The site on this bacterial DOMON-like domain-containing protein posed a mixed chemical problem. Acidic and aromatic side chains lay together on its strands, while the surrounding loops presented both kinds of charge, nonpolar patches and backbone groups available for hydrogen bonding. A 68-residue minibinder had to match this varied surface.

Target sequence: MARHAVMTRQVCTLVPYEPRQKPSLLVSAEFVWHEEGILELSYGLRSRGEAGLNDIQIPATAISPQRCDELWSNTCFEAFLAHPGQENYWELNVAPSGNWNLYSLENYRNGLKPELGVLLPNISIHAGPKDFRCDVLLNLQPWLPGISCPEFSLAAVMKHADASYSYWAIRHTGQGPDFHDRRSFIQP

Starting binder sequence: MLTNHERVMRHYRRVRDRLEAGGDLSEEAIRSTVEEIAAELGDDDGPLSSWEIRTLVTVTIRSYLSPR

Here is the predicted structure of the unmutated complex.
């Protein structure tokens, strides 16, 4: 039986930096790394509250999604990826609009540079009043070849209706929100 | 000869260091410091204009200082 192997699949609940503040919002993520450097991600929002997702600013799906900088200034889904044992890493940003970017960084927060050669990711968005889902398929073989799984983290920025922010991640390891903290990455 | 990224990083590191030493990390401090460093380093012969360098440096600084 020959098939493309799923090398790693991890389903995560993301937690807010201050976990006692948002009991009605559930933020989930799924990370799937395939043989050949294919990344699949899924992010989900679900609300149990009467207002549904109205407390979260969710930009409308763009007619023609594009690469954009500084997507973290609004609601934004993020993934961080690195070769095991290397300081350099990549940051993927996907907004609910479908706008996106992929950056390389030389080390902790330094040297941000767009990876201009990456092909357009496949992004699917499904939005409802109480739930939201964003699925991403991205080929990273040229940048992360030959590994069974990168070190990784999954995170999200939520911009609220009152313009405040909450920061969600698999885990938080520092004195404030810090998605770049390598100690928070999963080491497979 | 410096690549475009190396040129951006040369400016970026000086801006970062000056902002951290001064302790003011506001948008106005970023803008003014980017302009100061651009003036100090001057033009070079690379393909990116002074405006493009300042724009790329600003995005890179904002990423470095981002709240998450």
């Amino acid at each position: 039986m020959a098939r493309h192997a799923v090398m790693t699949r991890q389903v995560c609940t993301l937690v807010p930096y201050e976990p006692r503040q948002k009991p009605s919002l559930l933020v989930s993520a799924e990370f799937v790394w395939h043989e050949e450097g294919i990344l699949e991600l899924s992010y989900g929002l679900r609300s149990r509250g009467e207002a549904g997702l109205n407390d979260i600013q969710i930009p409308a799906t763009a007619i023609s999604p594009q690469r954009c900088d500084e997507l973290w200034s609004n609601t934004c889904f993020e993934a961080f990826l690195a070769h095991p044992g290397q300081e350099n890493y990549w940051e993927l940003n996907v907004a609910p609009s479908g706008n996106w970017n992929l950056y390389s960084l030389e080390n902790y927060r330094n040297g941000l540079k767009p990876e201009l050669g990456v092909l357009l990711p496949n992004i699917s968005i499904h939005a409802g009043p109480k739930d939201f889902r964003c699925d991403v398929l991205l080929n990273l073989q040229p940048w992360l070849p030959g590994i069974s799984c990168p070190e990784f983290s999954l995170a999200a920025v939520m911009k609220h209706a009152d313009a405040s922010y909450s920061y969600w991640a698999i885990r938080h390891t520092g004195q404030g929100p810090d998605f770049h903290d390598r100690r928070s990455f999963i080491q497979p | 000869m410096l690549t475009n990224h190396e040129r951006v990083m040369r400016h970026y590191r000086r801006v970062r260091d000056r902002l951290e030493a001064g302790g003011d990390l506001s948008e106005e401090a970023i803008r003014s410091t980017v302009e100061e460093i651009a003036a100090e380093l001057g033009d070079d012969d690379g393909p990116l204009s002074s405006w493009e360098i300042r724009t790329l440096v600003t995005v890179t600084i904002r990423s470095y200082l981002s709240p998450r």

Every gain, loss or tie described here was estimated by computation, as was every structure, and none was measured. In the starting model, binder helix 1 lay against the target loop spanning E106 to K113, helix 3 met that loop and target D69, E70 and W72, and the C-terminal tail reached the strands. This sequence served as the initial working design.

The S66V design ranked far worse than the start. In the binder's tail, S66 had rested against target W72 and hydrogen bonded to target R109 through both side chain and backbone. The variant could not be placed reliably. Valine has no hydroxyl and branches close to the backbone, so lost polarity or a changed tail shape may have been responsible.

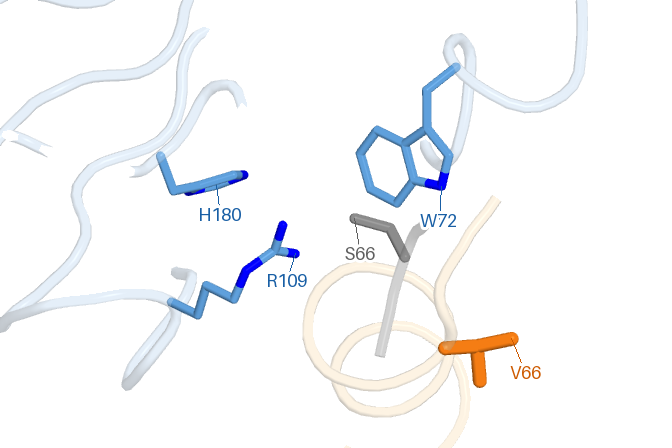
S66V overlaid on the earlier pose, with the old side chain gray, the new one orange, and target W72, R109 and H180 blue. Here and below, any dashes link polar atoms that lie close in one sampled model; the discussion ignores those that don't recur across predictions.

One residue along, P67V also gave a much poorer predicted binder. Binder P67 had lain against the ring of target Y167, and with valine no dependable binding mode emerged. Since valine is also nonpolar, the result suggested a role for proline's shape or its restraint on the backbone.

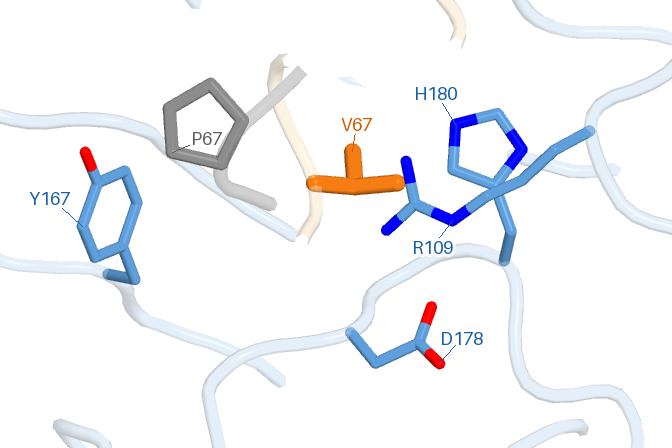
P67V laid onto the earlier pose, with target R109, Y167, D178 and H180.

With Y12E, in helix 1, the design ranked far worse. Binder Y12 had hydrogen bonded to target N110, whereas the variant's placement was uncertain. Glutamate is shorter and, when charged, cannot donate a hydrogen bond, which may have made it a poor partner for that amide.

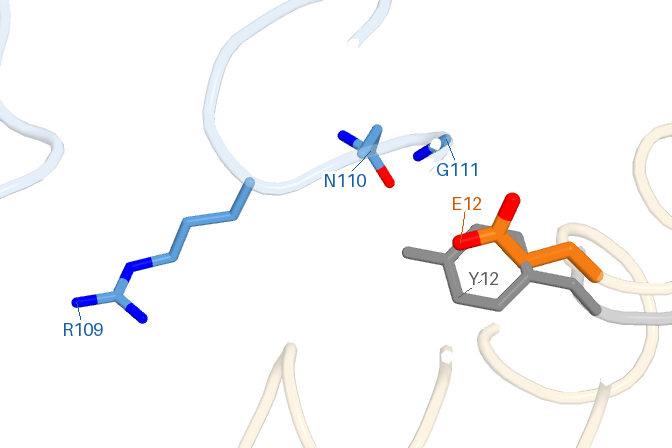
Y12E superimposed on the earlier pose, beside target R109, N110 and G111.

R62K, in helix 3, ranked worse. Like arginine, lysine lay against target E70 and formed a salt bridge with it, but the backbone hydrogen bond from binder Y64 to target R109 disappeared. Positive charge alone therefore seemed insufficient, and arginine's broader guanidinium group may have positioned the helix more favorably.

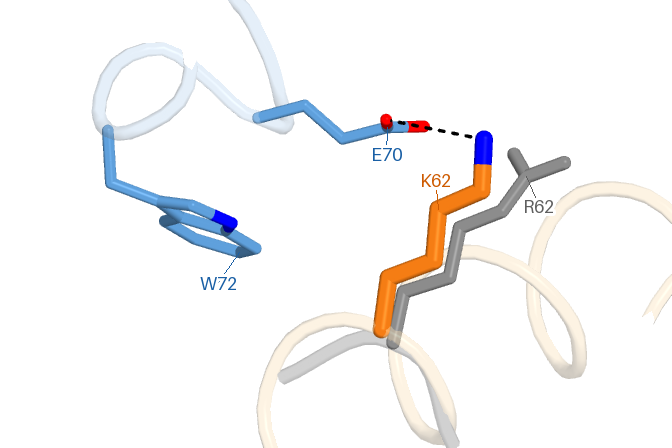
R62K with target E70 and W72.

The T60H substitution produced a better predicted binder. On helix 3, binder T60 had only grazed target L112. Histidine settled against target G111 and L112 and hydrogen bonded to their backbone. The gain probably came from giving those loop backbone groups a polar partner. This became the working design.

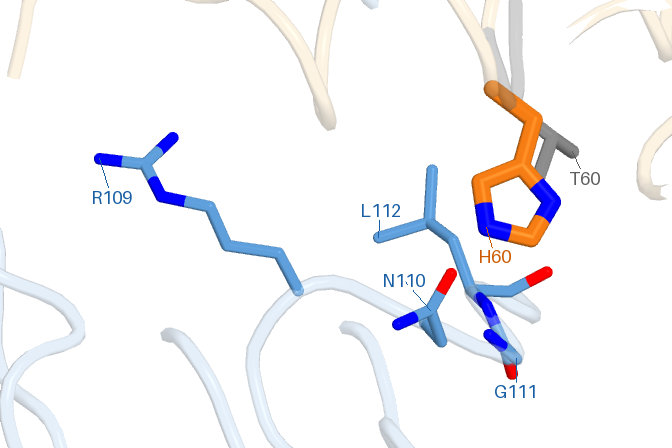
T60H beside target R109, N110, G111 and L112.

Added to that design, P67L ranked far worse. The tail proline's contact with target Y167 gave way to a complex that could not be modelled with confidence. Leucine offered more nonpolar surface than valine and still did not compensate, which again pointed to the geometry of the proline ring.

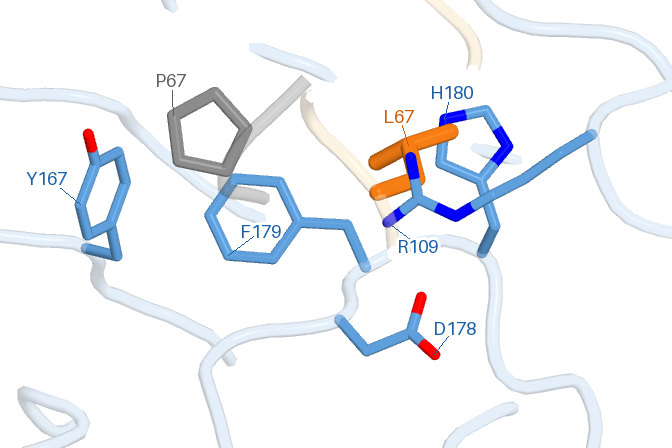
P67L placed on the earlier pose, among target R109, Y167, D178, F179 and H180.

Y64F left the ranking about the same. On helix 3, phenylalanine preserved tyrosine's packing against target R109 and N110 and its backbone hydrogen bond to R109, although binder Y12 stopped leaning on N110. The hydroxyl thus appeared dispensable. With no clear gain, the working design kept Y64.

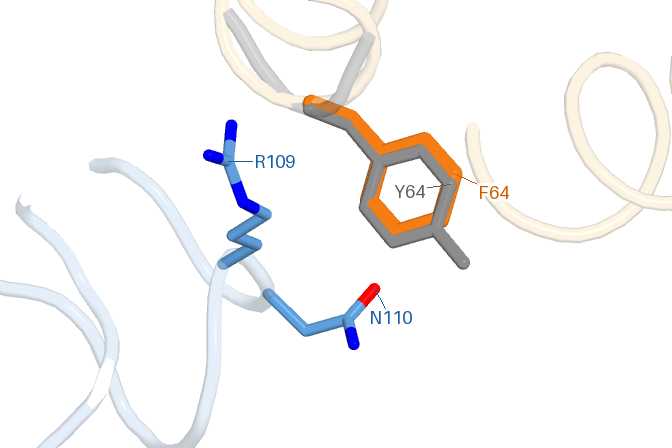
Y64F with target R109 and N110.

The design carrying S63P was a far poorer predicted binder. Binder S63 had sat against target W72, and no reliable arrangement was found after the substitution. Proline lacks the amide hydrogen that a helix uses for its internal bonds, so it plausibly distorted helix 3 just ahead of the tail.

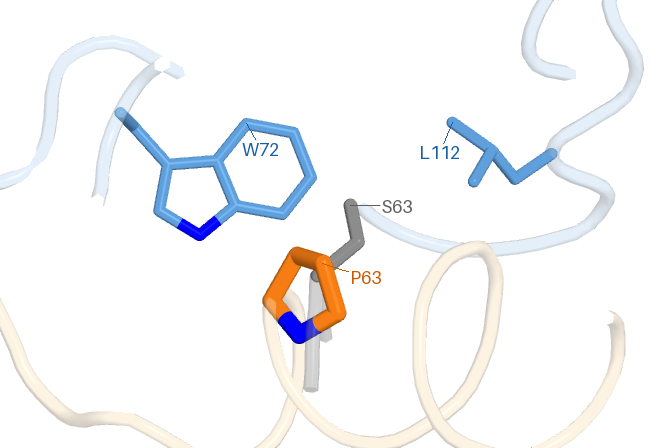
S63P overlaid on the earlier pose, with target W72 and L112.

H60S ranked better than the histidine-bearing working design. Serine gave up the contacts with target G111 but still touched target L112 and hydrogen bonded to its backbone. Elsewhere, binder H5 and M9 gained packing against target E106, and binder L56 against target P114, while binder S66 lost its contact with target W72. The smaller side chain may have let the helices settle closer while keeping a bond that threonine had not made. S60 was carried forward.

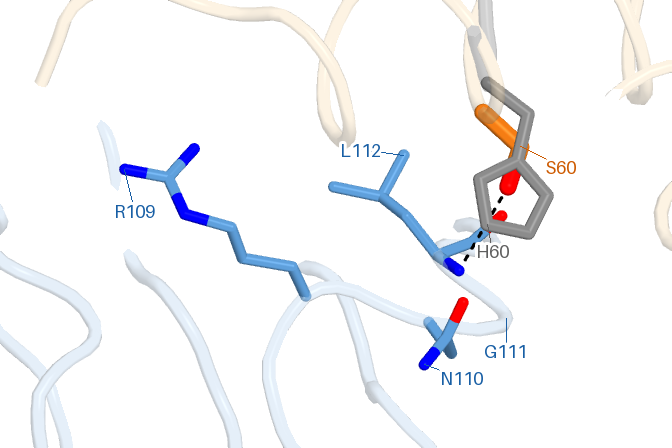
H60S alongside target R109, N110, G111 and L112.

Against this new working design, Y64E ranked far worse. The binder's tyrosine had lain along target R109 and N110, but the glutamate variant had no trustworthy placement. Although a carboxylate might be expected to suit a nearby arginine, it apparently could not replace the broad, flat surface of the ring.

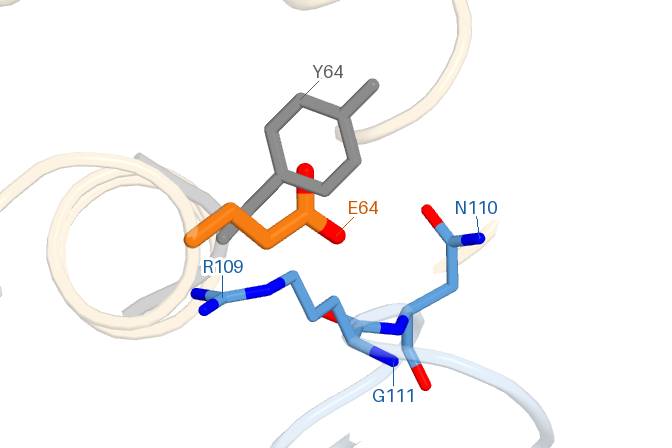
Y64E laid onto the earlier pose, near target R109, N110 and G111.

At the same position, Y64Q made a poorer predicted binder. Glutamine retained the backbone hydrogen bond to target R109 but lost the packing against R109 and N110. Binder Y12 picked up packing and a hydrogen bond at target G111, while binder H5 let go of target E106. Taken with the phenylalanine and glutamate results, this suggested that the aromatic ring was what mattered.

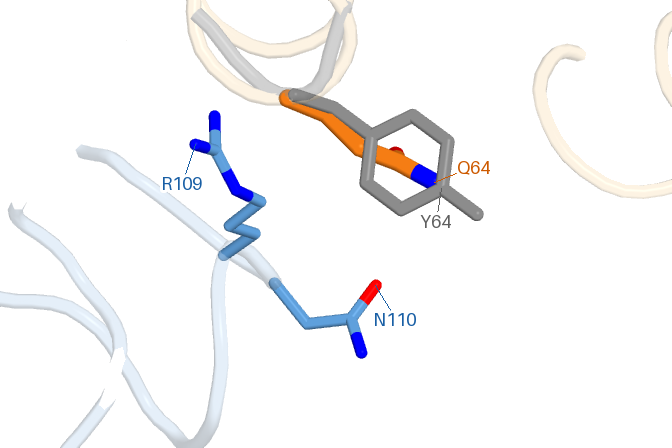
Y64Q beside target R109 and N110.

The S66R design ranked worse. Arginine kept the backbone hydrogen bond to target R109 and exchanged serine's side-chain bond for a salt bridge with target E91, a hydrogen bond to H180 and packing against W72. Binder V59 and R68 also gained contacts. However, binder S63 and Y64 lost their backbone bonds to R109, and binder P67 came away from target Y167. The new interactions seemed not to repay that disturbance of their neighbors.

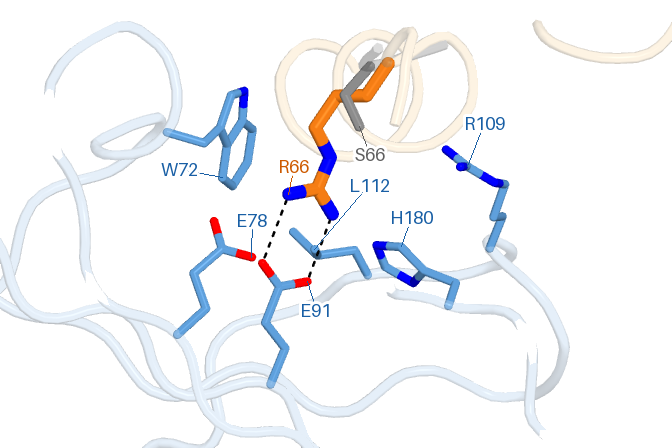
S66R among target W72, E78, E91, R109, L112 and H180.

P67G resulted in a much poorer predicted binder. Glycine removed the ring that had met target Y167, and the model no longer settled on a credible complex. A flexible residue had now fared as poorly as the larger nonpolar ones, consistent with proline holding the tail in a useful shape.

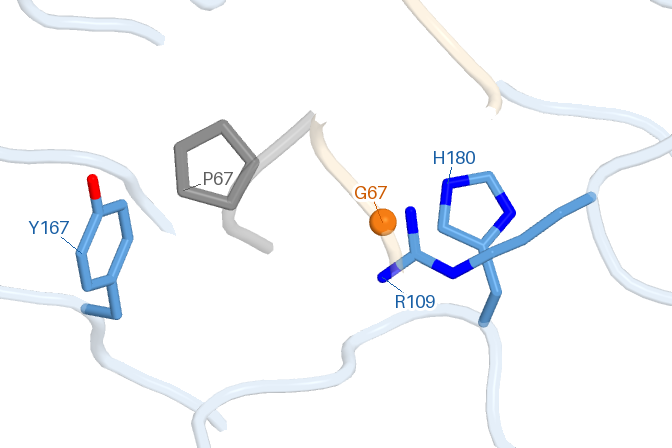
P67G superimposed on the earlier pose, with target R109, Y167 and H180.

The helix 3 substitution L56R ranked far worse. Binder L56 had made a nonpolar contact with target P114, and the arginine variant could not be positioned with any certainty. A proline ring offers nothing to balance a charge, so this patch probably suited leucine's hydrocarbon side chain better.

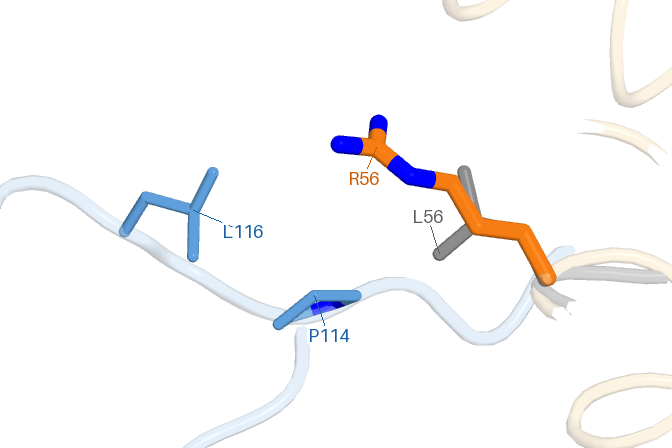
L56R placed on the earlier pose, beside target P114 and L116.

At the binder's C-terminus, R68H ranked far worse. Arginine had nestled among target W72, V157, Y167 and F179, forming salt bridges with E78 and E91 and hydrogen bonds to R109 and H180. Histidine kept the packing and hydrogen bonded to E78 and, backbone to backbone, to F179, but the salt bridges were gone. Binder H5, Y64 and P67 also lost contacts. Pairing with the acids seemed to outweigh any cost of placing arginine near the like charge of target R109.

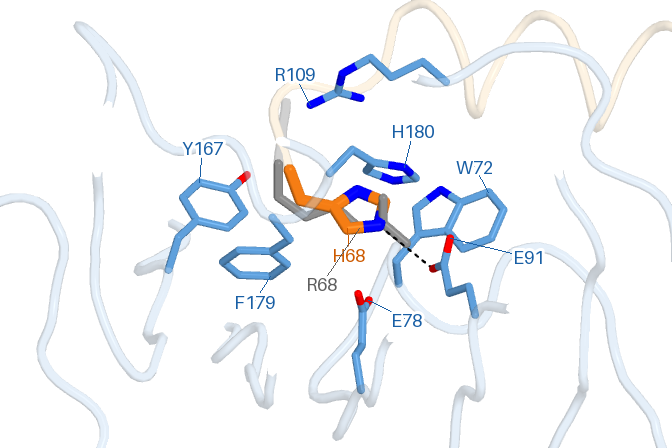
R68H with target W72, E78, E91, R109, Y167, F179 and H180.

With M9Y, predicted binding was essentially unchanged. On helix 1, tyrosine rested against target E106 and G111 as methionine had, and binder Y12 gained a contact with G111. The position appeared to accept either bulky side chain, with no new hydrogen bond from the hydroxyl. The working design retained M9.

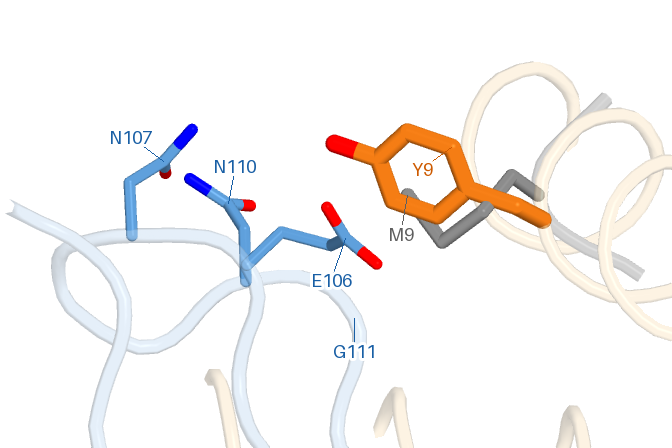
M9Y near target E106, N107, N110 and G111.

R62Q gave a far poorer predicted binder. Binder R62 had formed a salt bridge with target E70, which neutral glutamine could not reproduce, and no convincing pose was obtained. Lysine had kept the bridge at a smaller cost, suggesting that charge mattered here and that arginine's shape added to it.

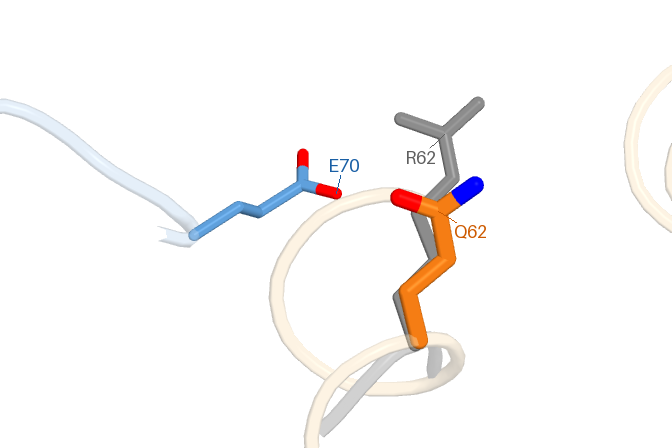
R62Q overlaid on the earlier pose, with target E70.

The S63L design ranked about level with the working design. Leucine kept serine's contacts with target W72 and L112 and the backbone bond to R109, and added packing against target L105, R109 and H180. Binder H5 and S66 gained contacts too, but H5 and M9 no longer packed against target E106, and binder S60 lost its hydrogen bond to L112. Gains and losses may have cancelled, and S63 stayed.

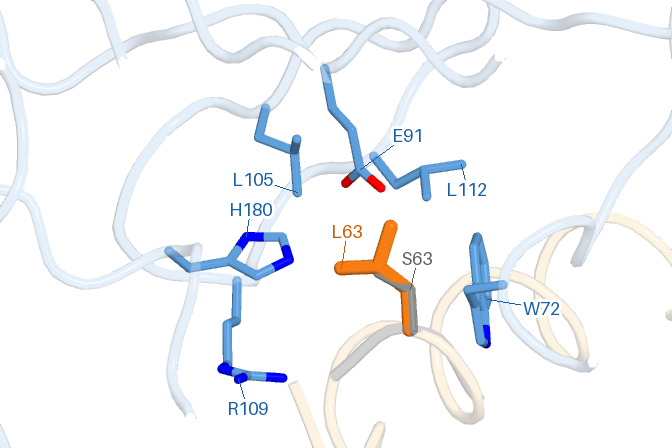
S63L among target W72, E91, L105, R109, L112 and H180.

The best design overall differed from the start only by T60S, reached by way of histidine. It ranked far better than the starting binder, and its interface was predicted with confidence.

Final binder sequence: MLTNHERVMRHYRRVRDRLEAGGDLSEEAIRSTVEEIAAELGDDDGPLSSWEIRTLVTVSIRSYLSPR

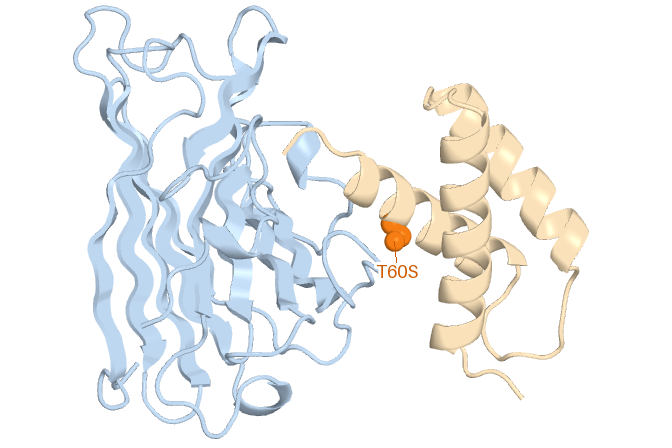
The whole final complex, with the target pale blue, the binder pale orange and the side chain changed by T60S as orange spheres.

For this target, the predictions favored a binder tail of S66, P67 and R68: a small polar residue bonding to target R109, a proline against Y167, and an arginine reaching E78 and E91 amid aromatic side chains. On helix 3 they favored nonpolar L56 against target P114, a small hydrogen-bonding residue at 60 for the L112 backbone, arginine at 62 opposite E70, and an aromatic ring at 64 along R109 and N110. On helix 1, tyrosine was preferred to glutamate at 12, facing target N110. There was latitude for methionine or tyrosine at binder position 9, serine or leucine at 63, and tyrosine or phenylalanine at 64.

The predictions disfavored replacing P67, putting proline at 63, placing an acid at 12 or 64 or arginine at 56, and giving up the positive charge at 62 or 68. Extra contacts brought no predicted benefit when they came at the expense of the existing hydrogen bonds to target R109 and L112.